Substitutions in a minibinder against an ORC1/DEAH AAA+ ATPase domain-containing protein

The target is an ORC1/DEAH AAA+ ATPase domain-containing protein, shown as this sequence: MSIDQIRSHFGFTKMPFTKEISPSDLHPNQGRLEAVARIGFLVDESAIGVITGEVGSGKTVAVRKAVSLLEPSRHSIIYLANPALGTKGIYSGIVSHLGESPCFYKTPLISQTISLLASESEKGRKVVVVCDEAHLLEGSQLEELRFLTNSDMDSSSSFALVLVGQPNLKARLRLGTFSALEPRISLRYSVPPMKSEETKSYTLHHLKLAGRTDALFSDEALGLIHQVSRGLPRAVNNLARQALIATFANKSAIVDEKSARQAISEVDSE

The starting minibinder is: MTREELKEAFKKNGVSESSFEFTIKFFNAVKDPSDKDLFIEIMLRLYKENKGVSDEFLKQFEDYFQSQ

The predicted pose of the binder on its target:
């Protein structure tokens, strides 16, 4: 069974429900628009914000959408995807994004980072640091981020920090060693699962991106996919993709309840 | 309602000119018109909760962006 055979059967211009979705194609449900708006406020205020969500909730895509809306000539976006590299990795990531070779030793590296951040502010560019997987940060890394936000206090506020992570990040920020950062967080948002109608709209959106504007999935199939996925976009993608495969194998034109149950059974057998 | 009138509303409520310009550009970058009303509603709530703006400002904000 090949991807080309499935695309031909359904008349898709590309496979739907894939991982590669541009920020401009993001399904604009209420939770995603809320995240986008809050990040906009955070950036405008040069503030610290926290975006949390379950694995597969789409929190990273929502954050990428928000930063993609920022004017490139007025913003320097620094996306730190791997905080497990330690505090030297955080500083090195900032320095590299700002166009310099990071100093080898930590003390001069820290000074280099502070100097570069100040230079961006003088040029009228606002630095936006996104720290993804922030629930994995160690206490020392959180303290270094706090230090960087403090060093910006005496200049124009041109440095924004977005912490993105799983729900346990919220609890970690309340712990005593991190309590100095928590009062400085001005915006918080937990990306919720999709509601039933949002799962339907999400599914139609991704079929439209693949060239189908008609009702390819029955209401019964969408109801089952929503129930089992609990409205989490990654789980919806997986079940919808498996339901398309089952529909193709059954030589059917419509994704019905039978195909959705087959998809659910296939996912459960793993 | 005009862009210049909204700019004066921002100024009256202590919101900087740079924040005004940012808000205009950020809103315009949201391209899907089906999200316009929901995005406006969210922005109004965030301004009310975080910026200490007047009810008059919120109505001016809504009137301007709904006309865009």
């Amino acid at each position: 069974m090949s991807i080309d055979q499935i695309r031909s059967h359904f008349g898709f211009t590309k496979m739907p429900f894939t991982k590669e979705i541009s920020p401009s194609d993001l399904h604009p449900n209420q939770g995603r628009l809320e995240a986008v708006a809050r990040i906009g406020f955070l950036v405008d205020e040069s503030a610290i914000g926290v975006i949390t969500g379950e694995v597969g909730s789409g929190k990273t895509v929502a954050v990428r959408k928000a930063v993609s809306l920022l004017e490139p000539s007025r913003h320097s976006i620094i996306y730190l995807a791997n905080p497990a590299l330690g505090t030297k990795g955080i500083y090195s990531g900032i320095v590299s994004h700002l166009g310099e070779s990071p100093c080898f030793y930590k003390t001069p590296l820290i000074s280099q980072t502070i100097s570069l951040l100040a230079s961006e502010s003088e040029k009228g560019r606002k630095v936006v640091v996104v720290c993804d997987e922030a629930h994995l940060l160690e206490g020392s890394q959180l303290e270094e981020l706090r230090f960087l936000t403090n060093s910006d206090m005496d200049s124009s506020s041109s440095f924004a920090l977005v912490l993105v992570g799983q729900p346990n990040l919220k609890a970690r920020l309340r712990l005593g060693t991190f309590s100095a950062l928590e009062p400085r967080i001005s915006l918080r948002y937990s990306v919720p699962p999709m509601k039933s109608e949002e799962t339907k709209s999400y599914t139609l959106h991704h079929l439209k991106l693949a060239g189908r504007t008609d009702a390819l999935f029955s209401d019964e199939a969408l109801g089952l996919i929503h129930q089992v996925s609990r409205g989490l976009p990654r789980a919806v993608n997986n079940l919808a993709r498996q339901a398309l495969i089952a529909t193709f194998a059954n030589k059917s034109a419509i994704v019905d309840e039978k195909s959705a149950r087959q998809a659910i059974s296939e996912v459960d057998s793993e | 309602m005009t862009r210049e009138e909204l700019k004066e509303a921002f100024k009256k409520n202590g919101v900087s000119e740079s924040s005004f310009e940012f808000t205009i550009k950020f809103f315009n970058a949201v391209k899907d018109p089906s999200d316009k009303d929901l995005f406006i509603e969210i922005m109004l709530r965030l301004y009310k909760e975080n910026k200490g703006v007047s009810d008059e400002f919120l109505k001016q904000f809504e009137d301007y962006f709904q006309s865009q």

All structures here are computed rather than measured, so every effect on binding should be read as a prediction.

Q: With the starting minibinder as the reference, what does K25Y do in its second helix?

A: Predicted binding is much weaker. Binder Lys25 lies against target Glu71 and forms a salt bridge with it, whereas tyrosine only grazes target Leu69 and Glu71. Losing the charge pair probably outweighs both the relief of repulsion from target Arg74 and a new hydrogen bond between binder Ser18 and target Asp44.

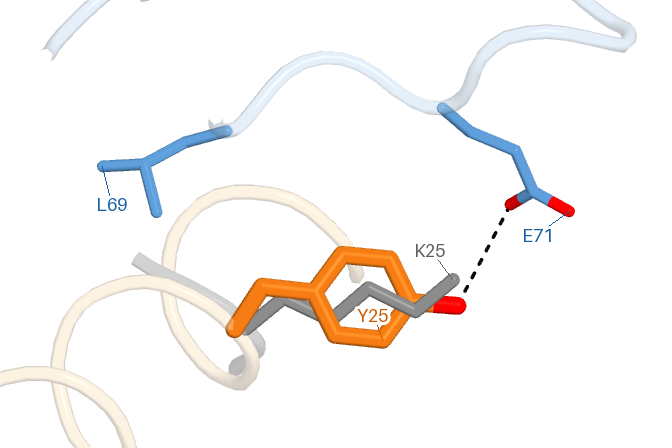
K25Y, with the old binder overlaid on the new pose, showing the old side chain in gray, the new one in orange, and target Leu69 and Glu71 in blue. Dashes in these pictures mark polar contacts in a single prediction; a bond that most other predictions lack is treated as absent in the text.

Q: How does I42F, in the third helix, fare?

A: It is predicted to be severely damaging. Binder Ile42 rests against target Leu33 and Glu34, and phenylalanine keeps both while reaching Gln30. Although polar contacts appear elsewhere, binder Leu38 loses target Leu33 and binder Met43 loses target Phe41. The ring may be too bulky to let the rest of the helix settle.

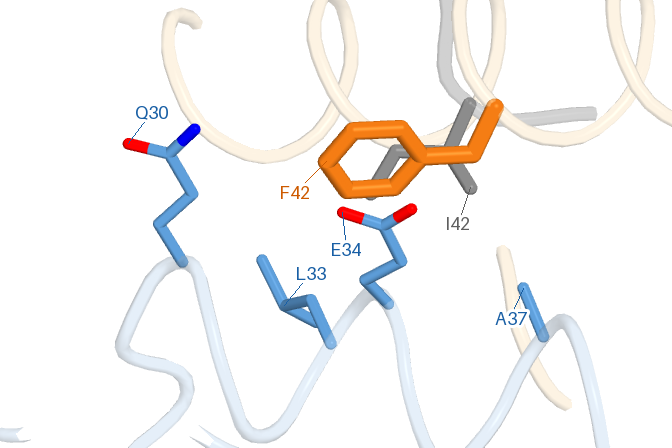
I42F beside target Gln30, Leu33, Glu34 and Ala37.

Q: What happens with F22R in the second helix?

A: This candidate has far weaker predicted binding. Binder Phe22 covers target Gly40, Val43, Asp44 and Leu70. Arginine keeps Leu70, hydrogen bonds to target His75 and pairs with Asp44, which loses its salt bridge to binder Lys51. Polar contacts seem a poor exchange for a ring covering nonpolar surface.

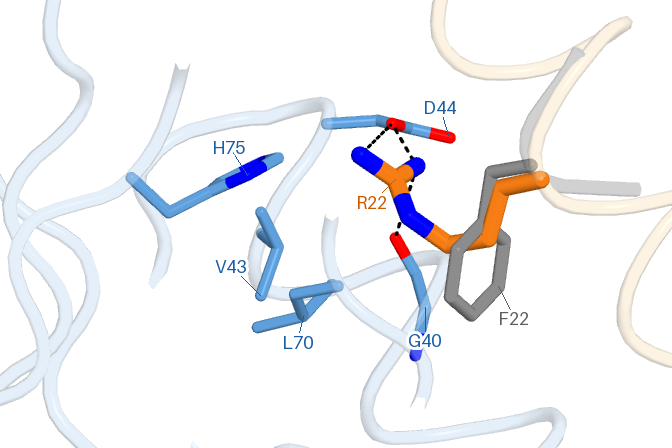
F22R, old binder overlaid on the new pose, with target Gly40, Val43, Asp44, Leu70 and His75.

Q: And M43V, in the third helix?

A: It is predicted to be advantageous, and this candidate becomes the reference. Binder Met43 lies against target Ala37 and Phe41, which the shorter valine hardly reaches. Meanwhile, binder Glu17 and Glu21 gain salt bridges to target Arg74, and binder Phe22 meets target Val36. Less bulk here may let the second helix sit more favorably.

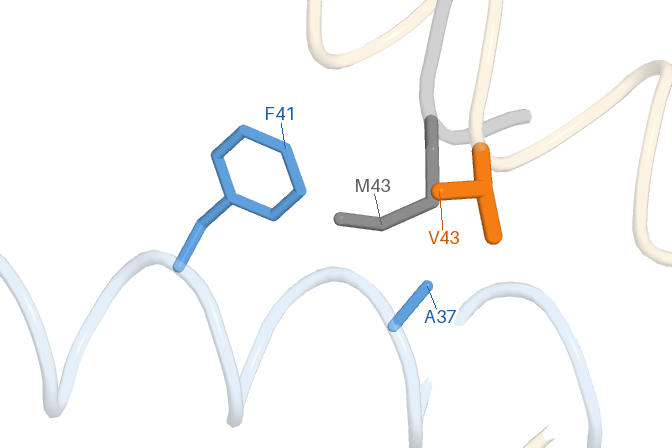
M43V near target Ala37 and Phe41.

Q: With Val43 now in the binder, what does S18D do in the second helix?

A: Predicted binding is weaker. Binder Ser18 hydrogen bonds to target His75, but aspartate finds no lasting partner, and the pose shifts. Binder Phe22 gains contacts, yet the salt bridges to target Arg74 disappear, as does the hydrogen bond from binder Ser16 to target Asp44. The added negative charge may unsettle this polar network.

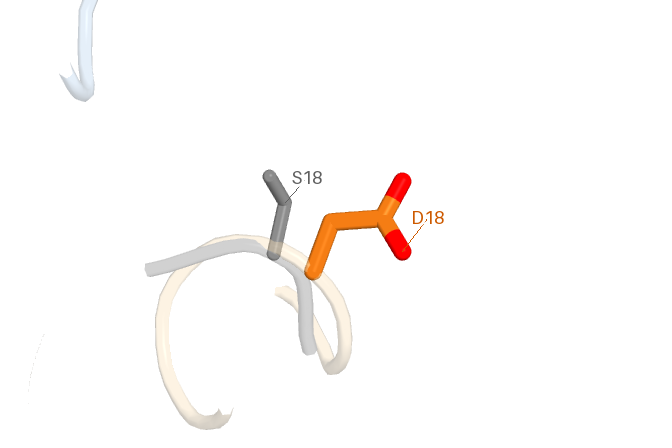
S18D, old binder overlaid on the new pose, with no target residue near enough to draw.

Q: What follows from Y47L in the third helix?

A: The substitution is predicted to be damaging. Leucine touches target Phe41 as tyrosine does, but its neighbors rearrange: binder Ser19 and Val43 gain contact with that ring, while binder Asn50 and Lys51 lose it. Binder Ile42 also parts from target Gln30. Tyrosine may help organize the surrounding packing.

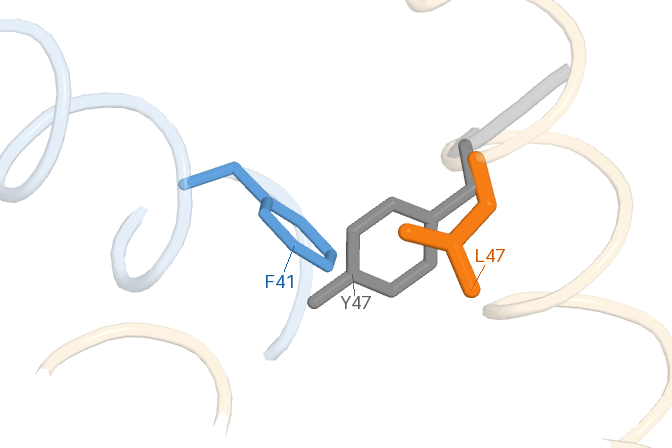
Y47L next to target Phe41.

Q: How does L46M, one position earlier, compare with the reference?

A: Its predicted binding is much weaker. Binder Leu46 nestles against target Ala37, Arg38 and Phe41, and so does methionine, so the contacts do not explain the result. One possibility is that a flexible, unbranched chain costs more to hold in place.

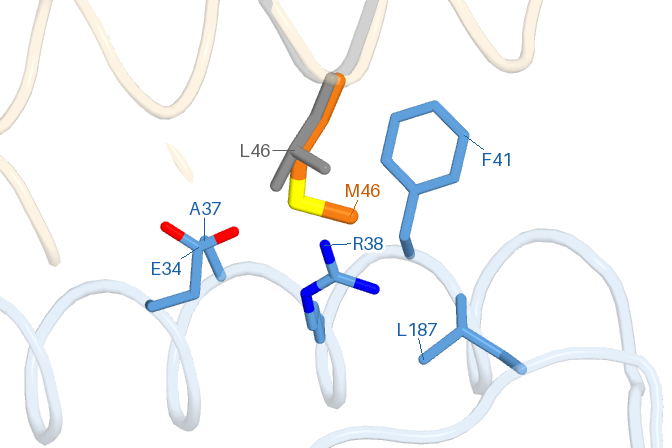
L46M among target Glu34, Ala37, Arg38, Phe41 and Leu187.

Q: What if methionine goes next door, as Y47M?

A: The prediction is weaker binding. Contact with target Phe41 survives at this position, but binder Asn50 loses that ring and binder Glu17 loses its salt bridge to target Arg74. Together with the leucine candidate, this suggests that hydrophobicity alone cannot replace tyrosine's broad aromatic side chain.

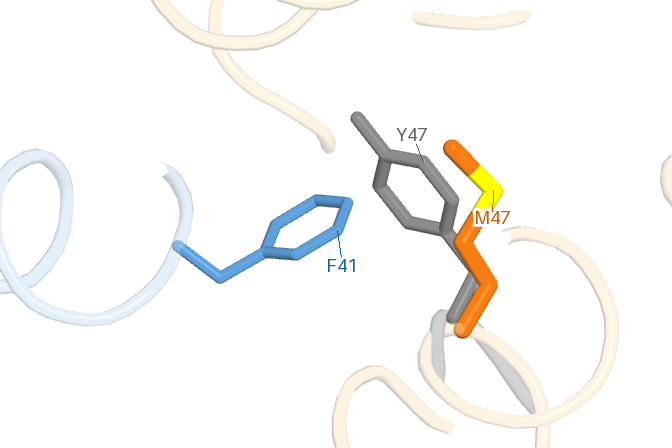
Y47M alongside target Phe41.

Q: What does an aromatic ring do in the case of L46F?

A: It is predicted to be highly damaging. Phenylalanine keeps leucine's contacts with target Arg38 and Phe41 and reaches target Leu187, but gives up Ala37. Binder Arg45 no longer sits near the like charge of target Arg38, which evidently does not compensate. Both replacements point to a site that suits leucine's particular shape.

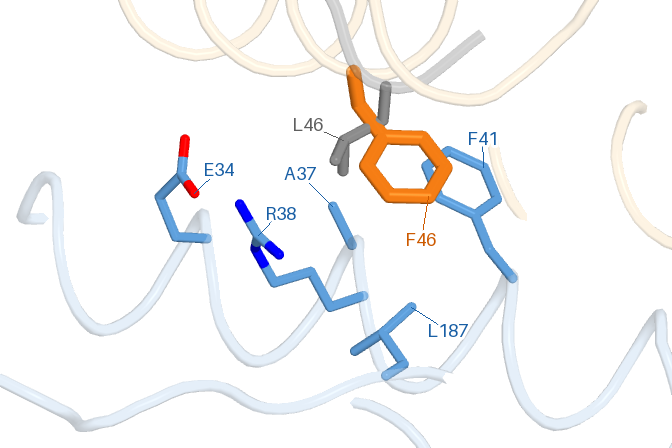
L46F with target Glu34, Ala37, Arg38, Phe41 and Leu187.

Q: Back in the second helix, what is the effect of K25R?

A: It is predicted to be tolerated, with binding about level, and the reference keeps lysine. Both side chains touch target Leu69 and form a salt bridge with target Glu71. Arginine also leans on Glu71 and hydrogen bonds to the Leu69 backbone, without clear benefit. Set beside the tyrosine candidate, this suggests that positive charge is what counts.

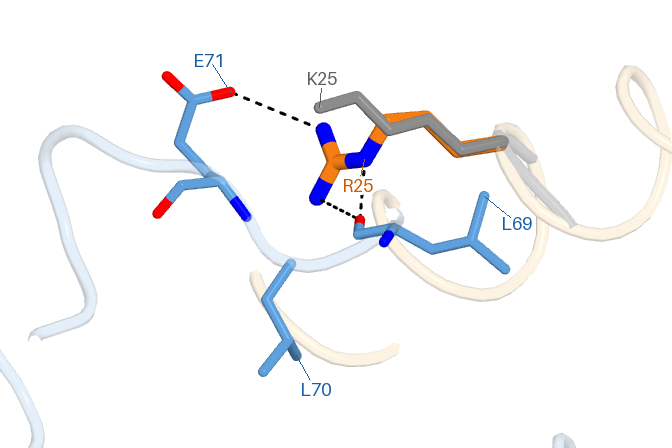
K25R near target Leu69, Leu70 and Glu71.

Q: What about F22L in the same helix?

A: Predicted binding is far weaker. In this reference, binder Phe22 spans target Val36, Gly40, Ala66, Leu69 and Leu70, and leucine retains only Leu69. Losses spread elsewhere, including the contact between binder Phe26 and target Ala37. Leucine is nonpolar, but appears too small to bridge these target helices.

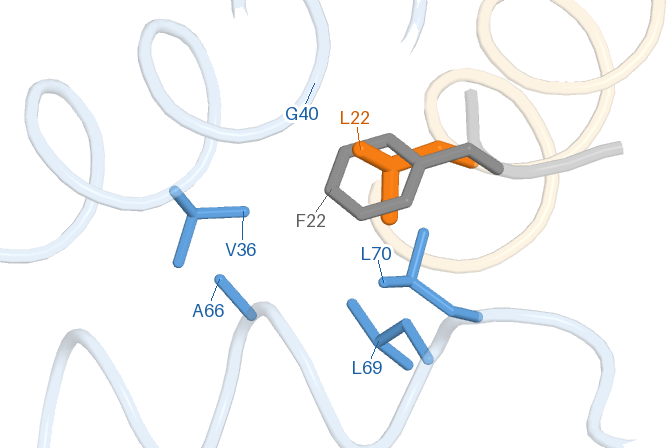
F22L among target Val36, Gly40, Ala66, Leu69 and Leu70.

Q: How does the third helix take I42K?

A: The substitution is predicted to be very damaging. Binder Ile42 fits against target Gln30, Leu33 and Glu34, but the lysine candidate cannot be placed reliably on the target, so its contacts are unknown. Since phenylalanine also fares badly, the position probably calls for a nonpolar side chain of moderate size.

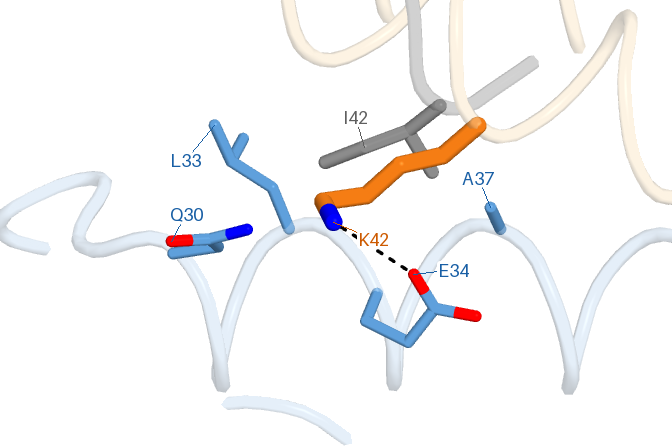
I42K with target Gln30, Leu33, Glu34 and Ala37.

Q: What comes of S18Y in the second helix?

A: This candidate is predicted to bind more weakly. Tyrosine trades serine's hydrogen bond with target His75 for one to the backbone of target Gly40, and lies across target Val43, Asp44, Leu70 and His75. As with aspartate, binder Glu21 loses its salt bridge to target Arg74. A small, neutral residue may suit the local geometry better, despite touching less surface.

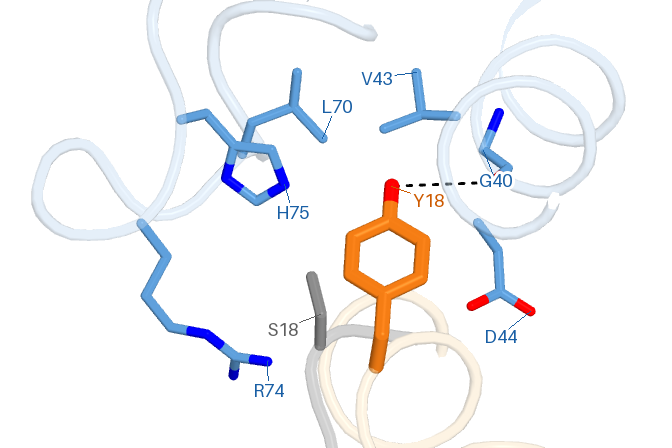
S18Y beside target Gly40, Val43, Asp44, Leu70, Arg74 and His75.

Q: What does D35G do early in the third helix?

A: Predicted binding is stronger, and the substitution joins M43V in the reference. Binder Asp35 rests on target Pro28, whereas glycine only brushes target Pro28 and Leu33, and binder Val30 now meets the proline. Glycine usually costs a helix some stability, but removing a charged group beside nonpolar surface may allow a closer fit.

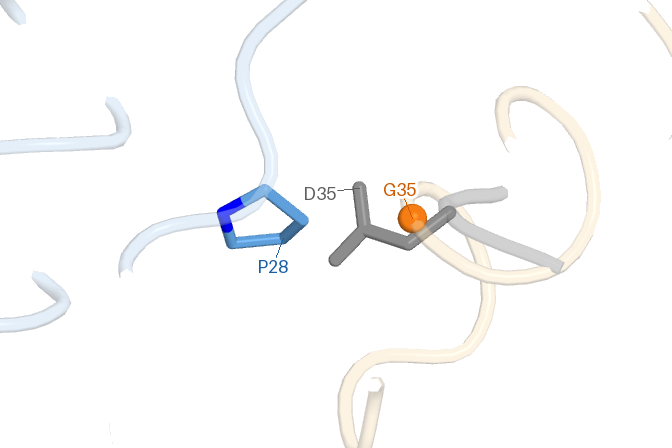
D35G next to target Pro28.

Q: On that background, how does A29Q fare in the second helix?

A: Predicted binding is essentially unchanged, so the reference keeps alanine. Binder Ala29 makes only glancing contact with target Ser24, Lys65 and Leu69. Glutamine reaches Ser24 and hydrogen bonds to Lys65, but such a bond may do little more than replace one with water.

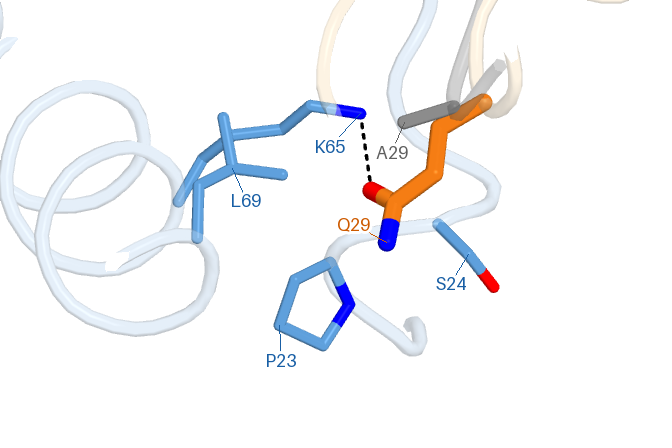
A29Q near target Pro23, Ser24, Lys65 and Leu69.

Q: What happens with S19L, toward the other end of that helix?

A: It is predicted to be advantageous and is carried into the reference. Binder Ser19 scarcely reaches target Asp44, while leucine settles against both Asp44 and target Phe41. Farther away, binder Asp32 gains contact with target Pro28. The benefit plausibly comes from covering more of the Phe41 ring, perhaps helped by leucine's preference for helices.

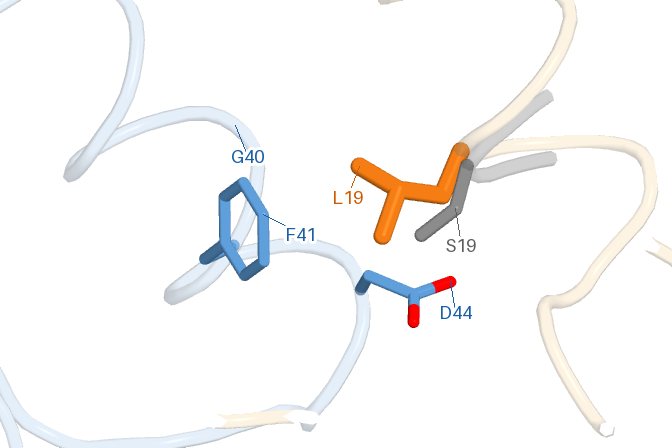
S19L beside target Gly40, Phe41 and Asp44.

Q: How does F22I, one turn along, compare?

A: Predicted binding is weaker. Of the target patch under binder Phe22, isoleucine holds only Leu70. Binder Phe26 takes up target Gly40, Ala66 and Leu70 but releases Leu33 and Ala37, apparently filling one gap by opening another. Like the arginine and leucine candidates, this argues for a ring at binder position 22.

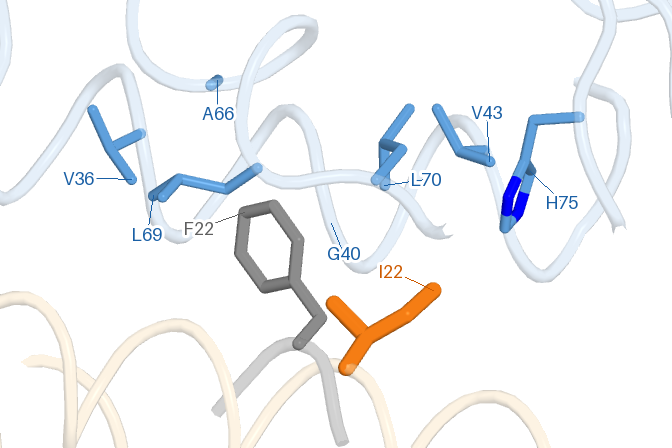
F22I among target Val36, Gly40, Val43, Ala66, Leu69, Leu70 and His75.

Q: What is the effect of E17D at the start of the second helix?

A: It is predicted to be tolerated, with no clear change, and the reference keeps glutamate. Binder Glu17 by now only skims target Arg74, and the shorter aspartate has no consistent target partner. Binder Asp32 also loses target Pro28, suggesting that neither contact contributes much.

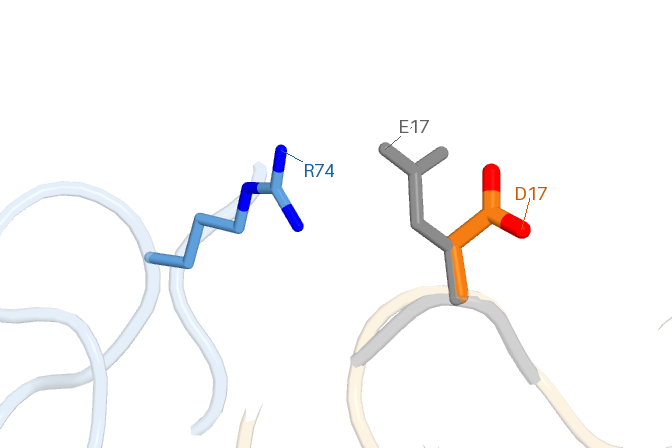
E17D with target Arg74.

The best design overall carries S19L+D35G+M43V. Its predicted binding is much stronger than that of the starting minibinder, and its interface is modeled with confidence.

Its sequence is: MTREELKEAFKKNGVSESLFEFTIKFFNAVKDPSGKDLFIEIVLRLYKENKGVSDEFLKQFEDYFQSQ

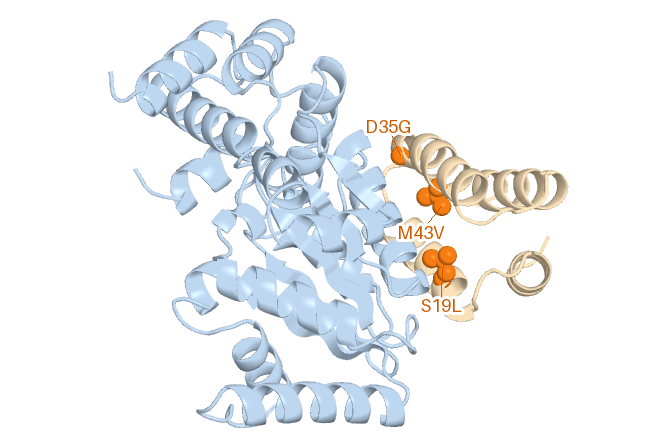
The whole final complex, with the target in pale blue, the binder in pale orange and the side chains that differ from the start as orange spheres.

The predictions favor a binder whose second and third helices present a closely fitted nonpolar face. Binder Phe22 supplies an aromatic ring between target Val36 and Leu69, with binder Phe26 alongside. Binder Leu38 and Ile42 cover target Leu33, while binder Leu19, Leu46 and Tyr47 gather around target Phe41. Shape appears to matter: among the side chains tried, the binder does best with isoleucine at 42, leucine at 19 and 46, tyrosine at 47, and the smaller options of serine at 18, glycine at 35 and valine at 43.

Around that face, the predictions favor lysine or arginine at binder position 25, opposite target Glu71. Binder Arg45 pairs with target Glu34, and binder Lys51 with target Asp44 and Glu45, although neither position is varied here. They weigh against removing the ring at binder position 22 or 47, placing charge or extra bulk at 18 or 42, and reshaping 46, even when the replacement offers new contacts.